# Shaping a helical minibinder against a Frigoribacterium general stress protein

A tryptophan, with its broad aromatic ring, stands out in this site on a general stress protein from an unclassified Frigoribacterium. Phenylalanines and a proline lie nearby, and the site also takes in strands, loops and several charged side chains.

Target sequence: MTDTNDIKRISEVLDKGRIGILTTQGSSQHLVSRPLAIVDREFDGKVYFFTPDPSPKVDDVRAHPQVNVAVETGKGYLSLSGKATVVKDAELIDELWTTGAEAWFDQGRDDPTVALLEVDVETAEYWVSNEPKAVTLLKYAKAAITGGHPENIADTGTVRL

Starting minibinder, 63 residues: SRRVELQMRDDAFDLALYLFARVEEEYGDQLSPREKRAIAREIVREVKAALPVALAAYRRAAQ

Predicted complex (target, then binder):
């Protein structure tokens, strides 16, 4: 059962930035990563990226659907693991359509090469900062002087979705 | 090879969308929708223009 607080923490990180690093498995069992733009929408257990289809990224996802999306923003860090599906549903593409996609795809949202990568997040791990960075540095400095441990620097969690 | 050329095309898409996403993240609250569209179009134009040049160079070097 997904904890509502975990969803809020994931959303807090995503609200500060929409660039994810998508890691896929290539044909030689190597993991390959690239930055992609996460479609701006309320997090409901799924994240989306536009991509051309056909493309090597899409071929790799079809062969090996397990992926990871890493996110780093000023609010914190996420590791989102799950299965990616290539989606070409016209209604969803229209709903999620972005300025960047409009600029790239010559025939607009009806361009036959438009696809979405839908990542159905199965597990998520997060580190969400509880304090501004300046206060965090002060806590580390105090702990180093006294030999103690910093406290309440970050809230962390792992959620299965 | 054909695989390399396909990868270069896919990389171009990722680069263009990433560059615009960076502009939106850094400056988006200071830009009108019209300005966002203009910037996105210019980024894509430049990336698309560079791709044939890169492919031609790759093909010459691969001989």
């Amino acid at each position: 059962m997904t904890d509502t607080n975990d969803i809020k923490r994931i959303s807090e990180v995503l609200d500060k930035g929409r660039i994810g690093i998508l890691t896929t498995q290539g044909s030689s069992q190597h993991l390959v990563s690239r930055p992609l733009a996460i479609v701006d929408r309320e997090f409901d257990g799924k994240v989306y990226f536009f991509t051309p289809d056909p493309s090597p990224k899409v071929d790799d996802v079809r062969a090996h659907p397990q992926v990871n999306v890493a996110v780093e923003t000023g609010k914190g860090y996420l590791s989102l693991s799950g299965k990616a599906t290539v989606v070409k549903d016209a209604e969803l593409i229209d709903e999620l359509w972005t300025t960047g996609a409009e600029a790239w795809f010559d025939q607009g949202r009806d361009d036959p090469t438009v696809a979405l990568l839908e990542v159905d997040v199965e597990t998520a791990e997060y580190w969400v900062s509880n304090e501004p960075k300046a206060v965090t540095l002060l806590k580390y400095a105090k702990a180093a002087i006294t030999g103690g441990h910093p406290e309440n620097i970050a809230d962390t969690g792992t959620v299965r979705l | 090879s054909r695989r390399v050329e396909l990868q270069m095309r896919d990389d171009a898409f990722d680069l263009a969308l990433y560059l615009f996403a960076r502009v939106e993240e850094e400056y988006g609250d200071q830009l009108s929708p019209r300005e966002k569209r203009a910037i996105a179009r210019e980024i894509v134009r430049e990336v698309k223009a560079a791709l044939p040049v890169a492919l031609a160079a790759y093909r010459r070097a691969a001989q």

The structures here are computed, and every effect on binding is judged from a model's assessment of the predicted interface, not from a measurement.

The binder's first helix supplies most of the starting contacts, reaching from the target's P56 and K57 past that tryptophan, W104, to I19. Its second helix meets the target's T99, A103, W104 and D106. Each round makes one or more substitutions in the baseline, the best design so far, and is compared with it.

## Round 1: Q7Y

Q7Y, in the first helix, reduces predicted binding. The tyrosine rests on the target's P56 just as the glutamine does, so the larger ring finds no new partner. Meanwhile the binder's D10 loses its hydrogen bond to the backbone of target K57, which may contribute to the decline. The starting design remains the baseline.

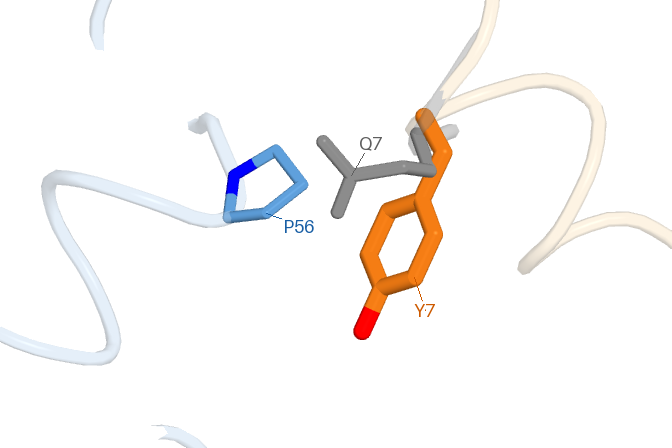
Q7Y beside target P56, with the old side chain in gray, the new one in orange and the target in blue. Here and below, any dashes link polar atoms that lie close in one sampled model; the discussion ignores those that don't recur across predictions.

## Round 2: Y58E

Predicted binding is improved by Y58E, in the second helix. Neither tyrosine nor glutamate has a stable contact with the target here. The changes appear elsewhere: the binder's A21 now meets target A37, and its E25 forms a hydrogen bond to the backbone of target R18. The benefit is probably indirect, perhaps through charge or the way the helices settle. Y58E is carried forward.

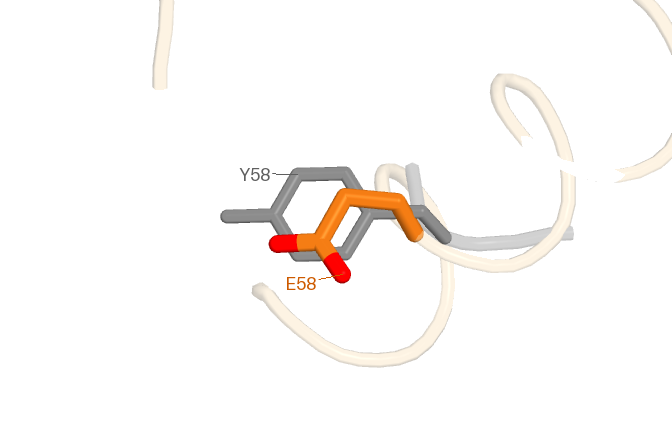
Y58E, with no target residue near enough to be drawn.

## Round 3: L6Y/K48Y

With L6Y/K48Y, one substitution in each helix, predicted binding is greatly reduced. Where the leucine touches only target P56, Y6 also reaches P54, S55 and D59, hydrogen bonding to D59 and the S55 backbone. But Y48 merely grazes target W104, giving up the lysine's packing there, its hydrogen bond to the W104 backbone and its salt bridge to target D106.

The binder's D14 picks up target R34, while the contacts gained in round 2 disappear. Losing the lysine is a plausible cause, though neither substitution is tested alone. Both are dropped.

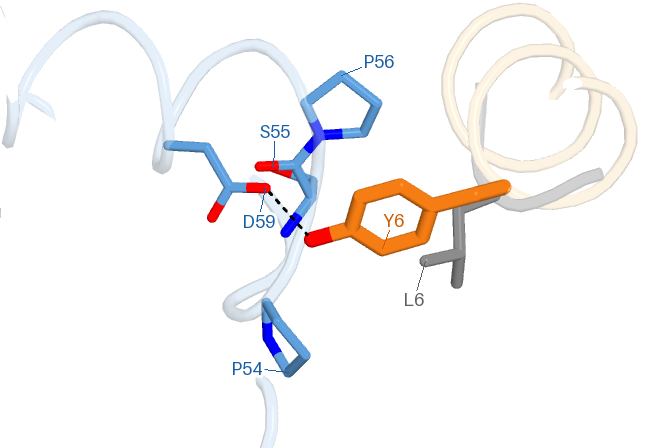
L6Y with target P54, S55, P56 and D59.

## Round 4: D14N/L17N

D14N/L17N places two asparagines in the first helix, and predicted binding is improved. At binder position 14, the salt bridge to target K57 becomes a hydrogen bond, and the side chain lies against target R34 as well as L36. Position 17 changes partners: leucine leans on target G100, whereas asparagine sits against target A37 and hydrogen bonds to its backbone. A short amide can satisfy a strand's polar backbone groups, which leucine cannot.

The binder's F13 also gains target L36, although its D10 and E25 lose their hydrogen bonds to the target backbone. This round alone cannot divide the credit, and the pair enters the baseline together.

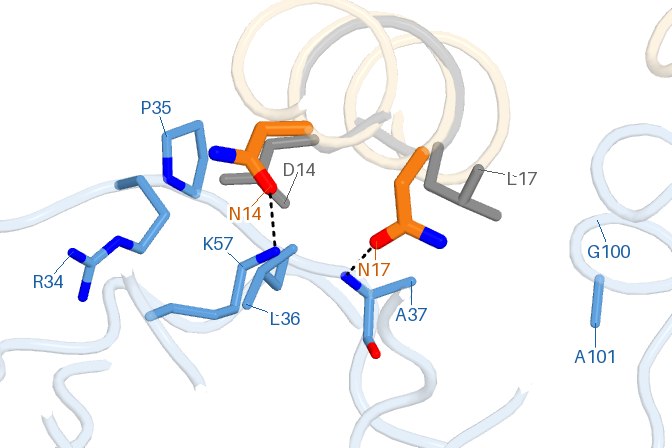
D14N/L17N among target residues including R34, L36, A37, K57 and G100.

## Round 5: R3Y

R3Y, near the start of the first helix, leaves predicted binding essentially unchanged. The arginine meets target P56 and D60 in the starting design but has no lasting contact in this baseline. Tyrosine reaches P56, while the binder's N17 loses its packing against target A37. An added contact need not bring a net gain, and R3 stays.

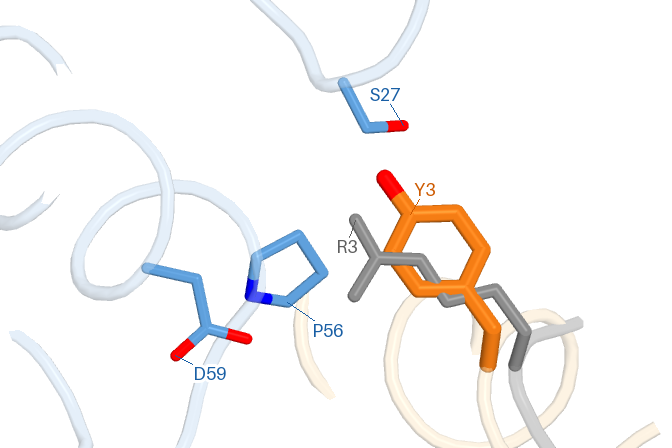
R3Y with target S27, P56 and D59.

## Round 6: N17L/V53E

Predicted binding is reduced by N17L/V53E. Binder position 53, in the second helix, has no steady partner on the target before or after. The restored leucine at 17 lies against target G100 and W104, abandoning A37 and its backbone hydrogen bond.

The binder's F13 and N14 lose target L36, and N14 also loses R34, while its A21 and E25 engage target R18. This suggests that the asparagine helps seat the helix along the strand, although V53E may share the blame. Neither substitution is kept.

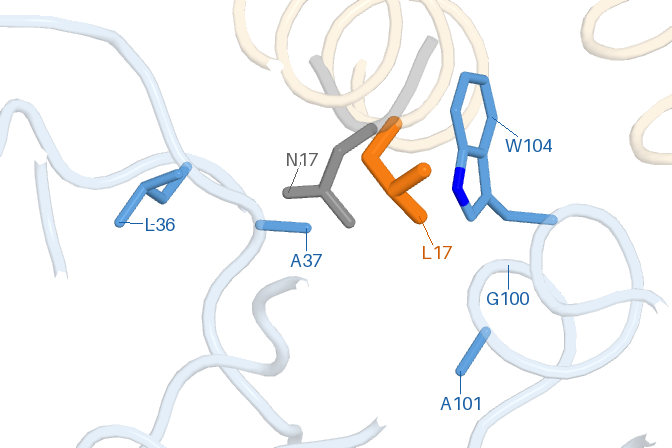
N17L with target L36, A37, G100, A101 and W104.

## Round 7: N14D

Restoring the first helix's aspartate with N14D leaves predicted binding about the same. Both side chains touch target R34 and L36, and the hydrogen bond to K57 turns back into a salt bridge. The binder's D10 regains its bond to the K57 backbone, and its N17 loses packing on target A37.

Charge at position 14 therefore seems optional, which points to L17N as the main source of the gain in round 4. The baseline keeps N14.

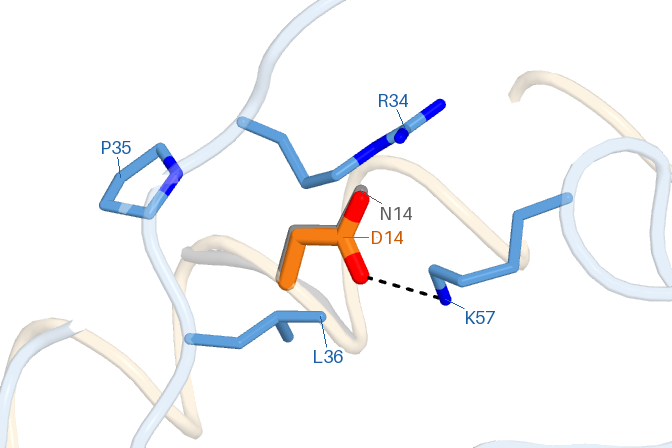
N14D with target R34, P35, L36 and K57.

## Round 8: A40M

A40M, in the second helix, sharply reduces predicted binding. Alanine only skims target T99 and A103, whereas methionine presses against both and against G100. In the binder's first helix, however, L6 loses target P56, and F13 and N14 lose target L36. The longer side chain may act as a wedge, filling a narrow gap at the expense of the wider fit. Alanine is retained.

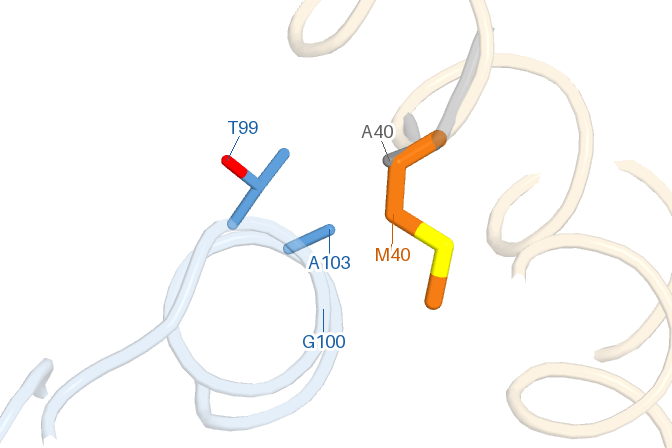
A40M beside target T99, G100 and A103.

## Round 9: R37Q

Predicted binding is effectively unchanged with R37Q, in the second helix. The binder's arginine lies against target T99, and the shorter, neutral glutamine scarcely reaches it. This contact apparently contributes little, and the baseline stays as it is.

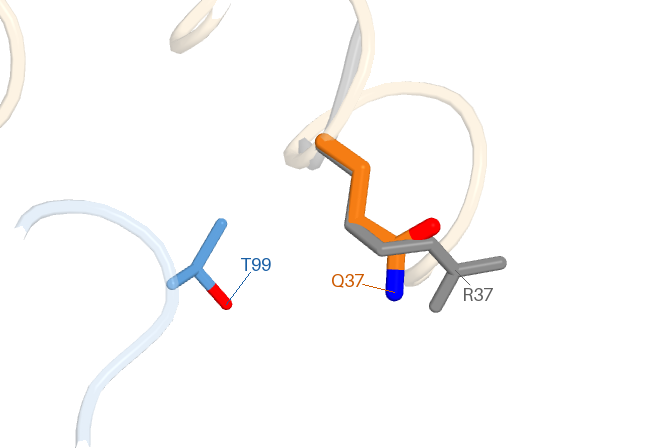
R37Q beside target T99.

## Round 10: R2Y/M8I

R2Y/M8I, both in the first helix, improves predicted binding. The arginine has no stable target contact, and the tyrosine just brushes target P54. Position 8 makes no steady contact as either methionine or isoleucine. The binder's L6 does gain packing against P54, so this end of the helix may fit the proline-containing loop better. Neither substitution can be credited separately, and both are carried forward.

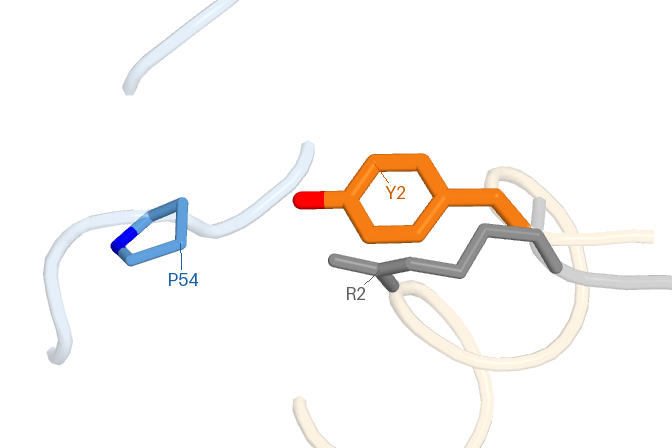
R2Y near target P54.

## Round 11: E46R

With E46R, a charge reversal in the second helix, predicted binding is improved. Neither side chain holds a contact with the target, and none changes elsewhere, so the contacts do not explain the result. Longer-range electrostatics or an effect on the binder's own fold is possible. R46 joins the baseline.

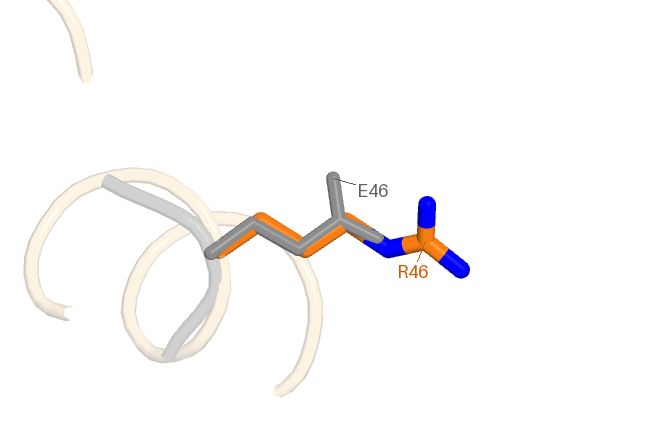
E46R, with no target residue close enough to appear.

## Round 12: N17Q

Lengthening the first helix's asparagine with N17Q reduces predicted binding. Glutamine keeps the amide but carries it one methylene farther out. It touches target G100 and bonds to that backbone in place of A37's.

Much as in round 6, the binder's F13 loses target L36 and its N14 loses target R34, while its A21 and E25 engage target R18. A21 also leaves target A37. Taken together, leucine and glutamine suggest that position 17 needs both polarity and the length that suits the strand. N17 stays.

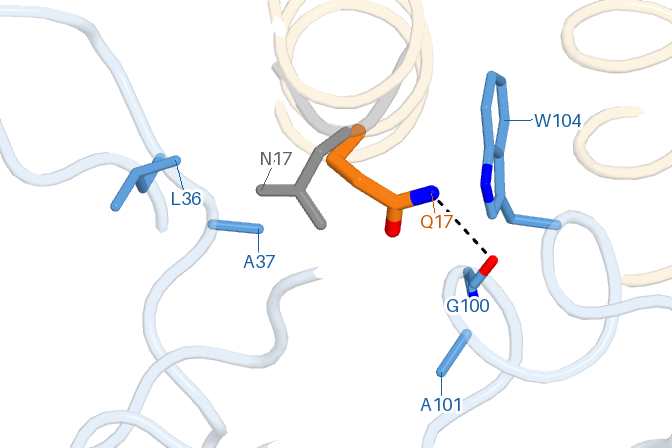
N17Q with target L36, A37, G100, A101 and W104.

## Round 13: F13V

Predicted binding is greatly reduced by F13V, in the middle of the first helix. Phenylalanine nestles among the target's L36, F50, T51, P52, W104 and F105, a largely hydrophobic pocket well suited to an aromatic ring. Valine reaches only P52 and W104.

The binder's N14 and N17 also let go of target L36 and A37, and new contacts with target R18 do not compensate. The small side chain probably leaves the pocket underfilled and the helix poorly anchored. The baseline keeps F13.

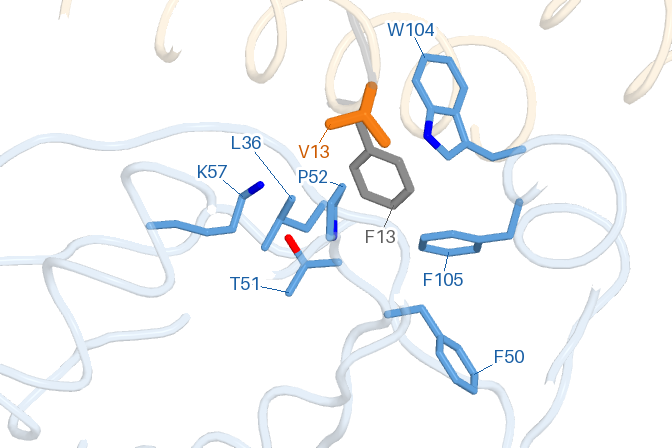
F13V among target residues including L36, F50, P52, W104 and F105.

## Round 14: Y18F

Y18F, in the first helix, leaves predicted binding practically unchanged. Either ring lies against target I19 and P35, so the tyrosine's hydroxyl seems dispensable on this nonpolar patch. The binder's N17 gains target L36 and its E25 gains target G17, without a clear benefit. Y18 is retained.

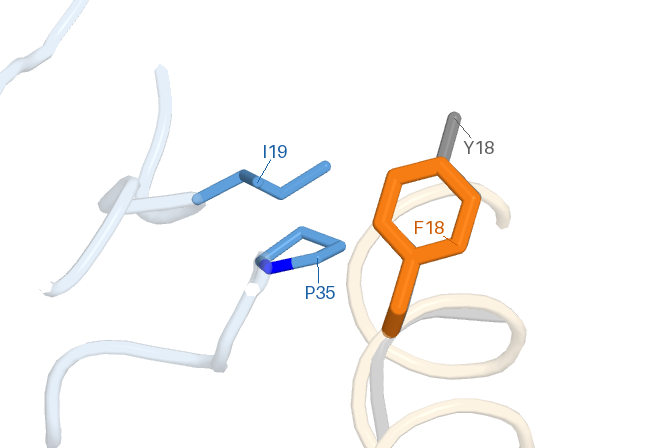
Y18F beside target I19 and P35.

## Round 15: F13I/F20H

F13I/F20H, both in the first helix, reduces predicted binding severely. In the baseline, the binder's F13 fills the hydrophobic pocket and its F20 covers target T99 and G100. The variant cannot be placed reliably on the target, so its contacts cannot be read. Losing the ring at 13 is a likely contributor given round 13, but the effect of the more polar histidine at 20 is not isolated. Both substitutions are discarded.

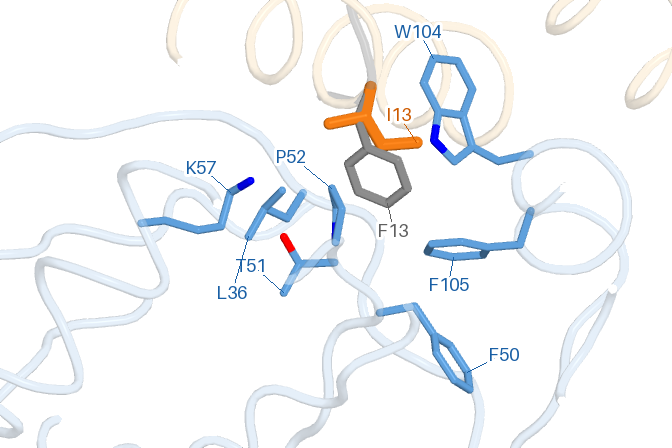
F13I with target residues including L36, F50, P52, W104 and F105.

## Round 16: D10H

With D10H, in the first helix, predicted binding is strongly reduced. Aspartate sits against target S55 and P56 and forms a salt bridge with K57. Histidine touches the same residues and hydrogen bonds to K57, but it is bulkier and lacks the negative charge. The binder's F13 also loses target L36, and its N14 loses target R34. Lost charge pairing, added bulk or both could be responsible, and D10 stays.

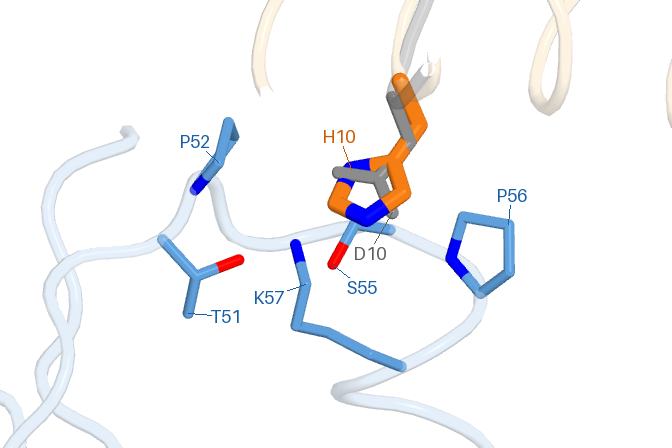
D10H with target T51, P52, S55, P56 and K57.

## The final design and what the target favors

The best design is the baseline reached in round 11, carrying R2Y/M8I/D14N/L17N/E46R/Y58E. Its predicted binding is greatly improved over the start, and its interface is modelled with confidence.

Final sequence: SYRVELQIRDDAFNLANYLFARVEEEYGDQLSPREKRAIAREIVRRVKAALPVALAAERRAAQ

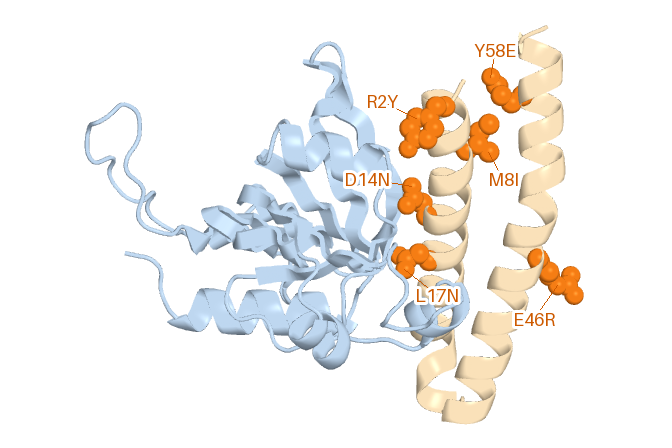
The final complex, with the target in pale blue, the binder in pale orange and the side chains that differ from the start as orange spheres.

The predictions favor a binder with an aromatic anchor at 13, filling the pocket beside target W104, and an aspartate at 10 paired with target K57. At binder position 17 they prefer asparagine, bonded to the backbone of target A37, over glutamine and probably over leucine. Lysine at 48, engaging target W104 and D106, appears worth keeping, though it is only changed as part of a pair.

Binder position 14 accepts asparagine or aspartate, 18 accepts tyrosine or phenylalanine, and 3 and 37 tolerate the substitutions tried. Away from the interface, R46 and E58 are favored for reasons that remain uncertain, as is the peripheral pair Y2 and I8.

The predictions argue against shrinking the anchor at 13, placing histidine at 10, or adding bulk at 7 and especially 40. Extra local contacts are a poor guide by themselves: several variants gain them while loosening the first helix from the target's R34 to A37 strand, and their predicted binding is reduced.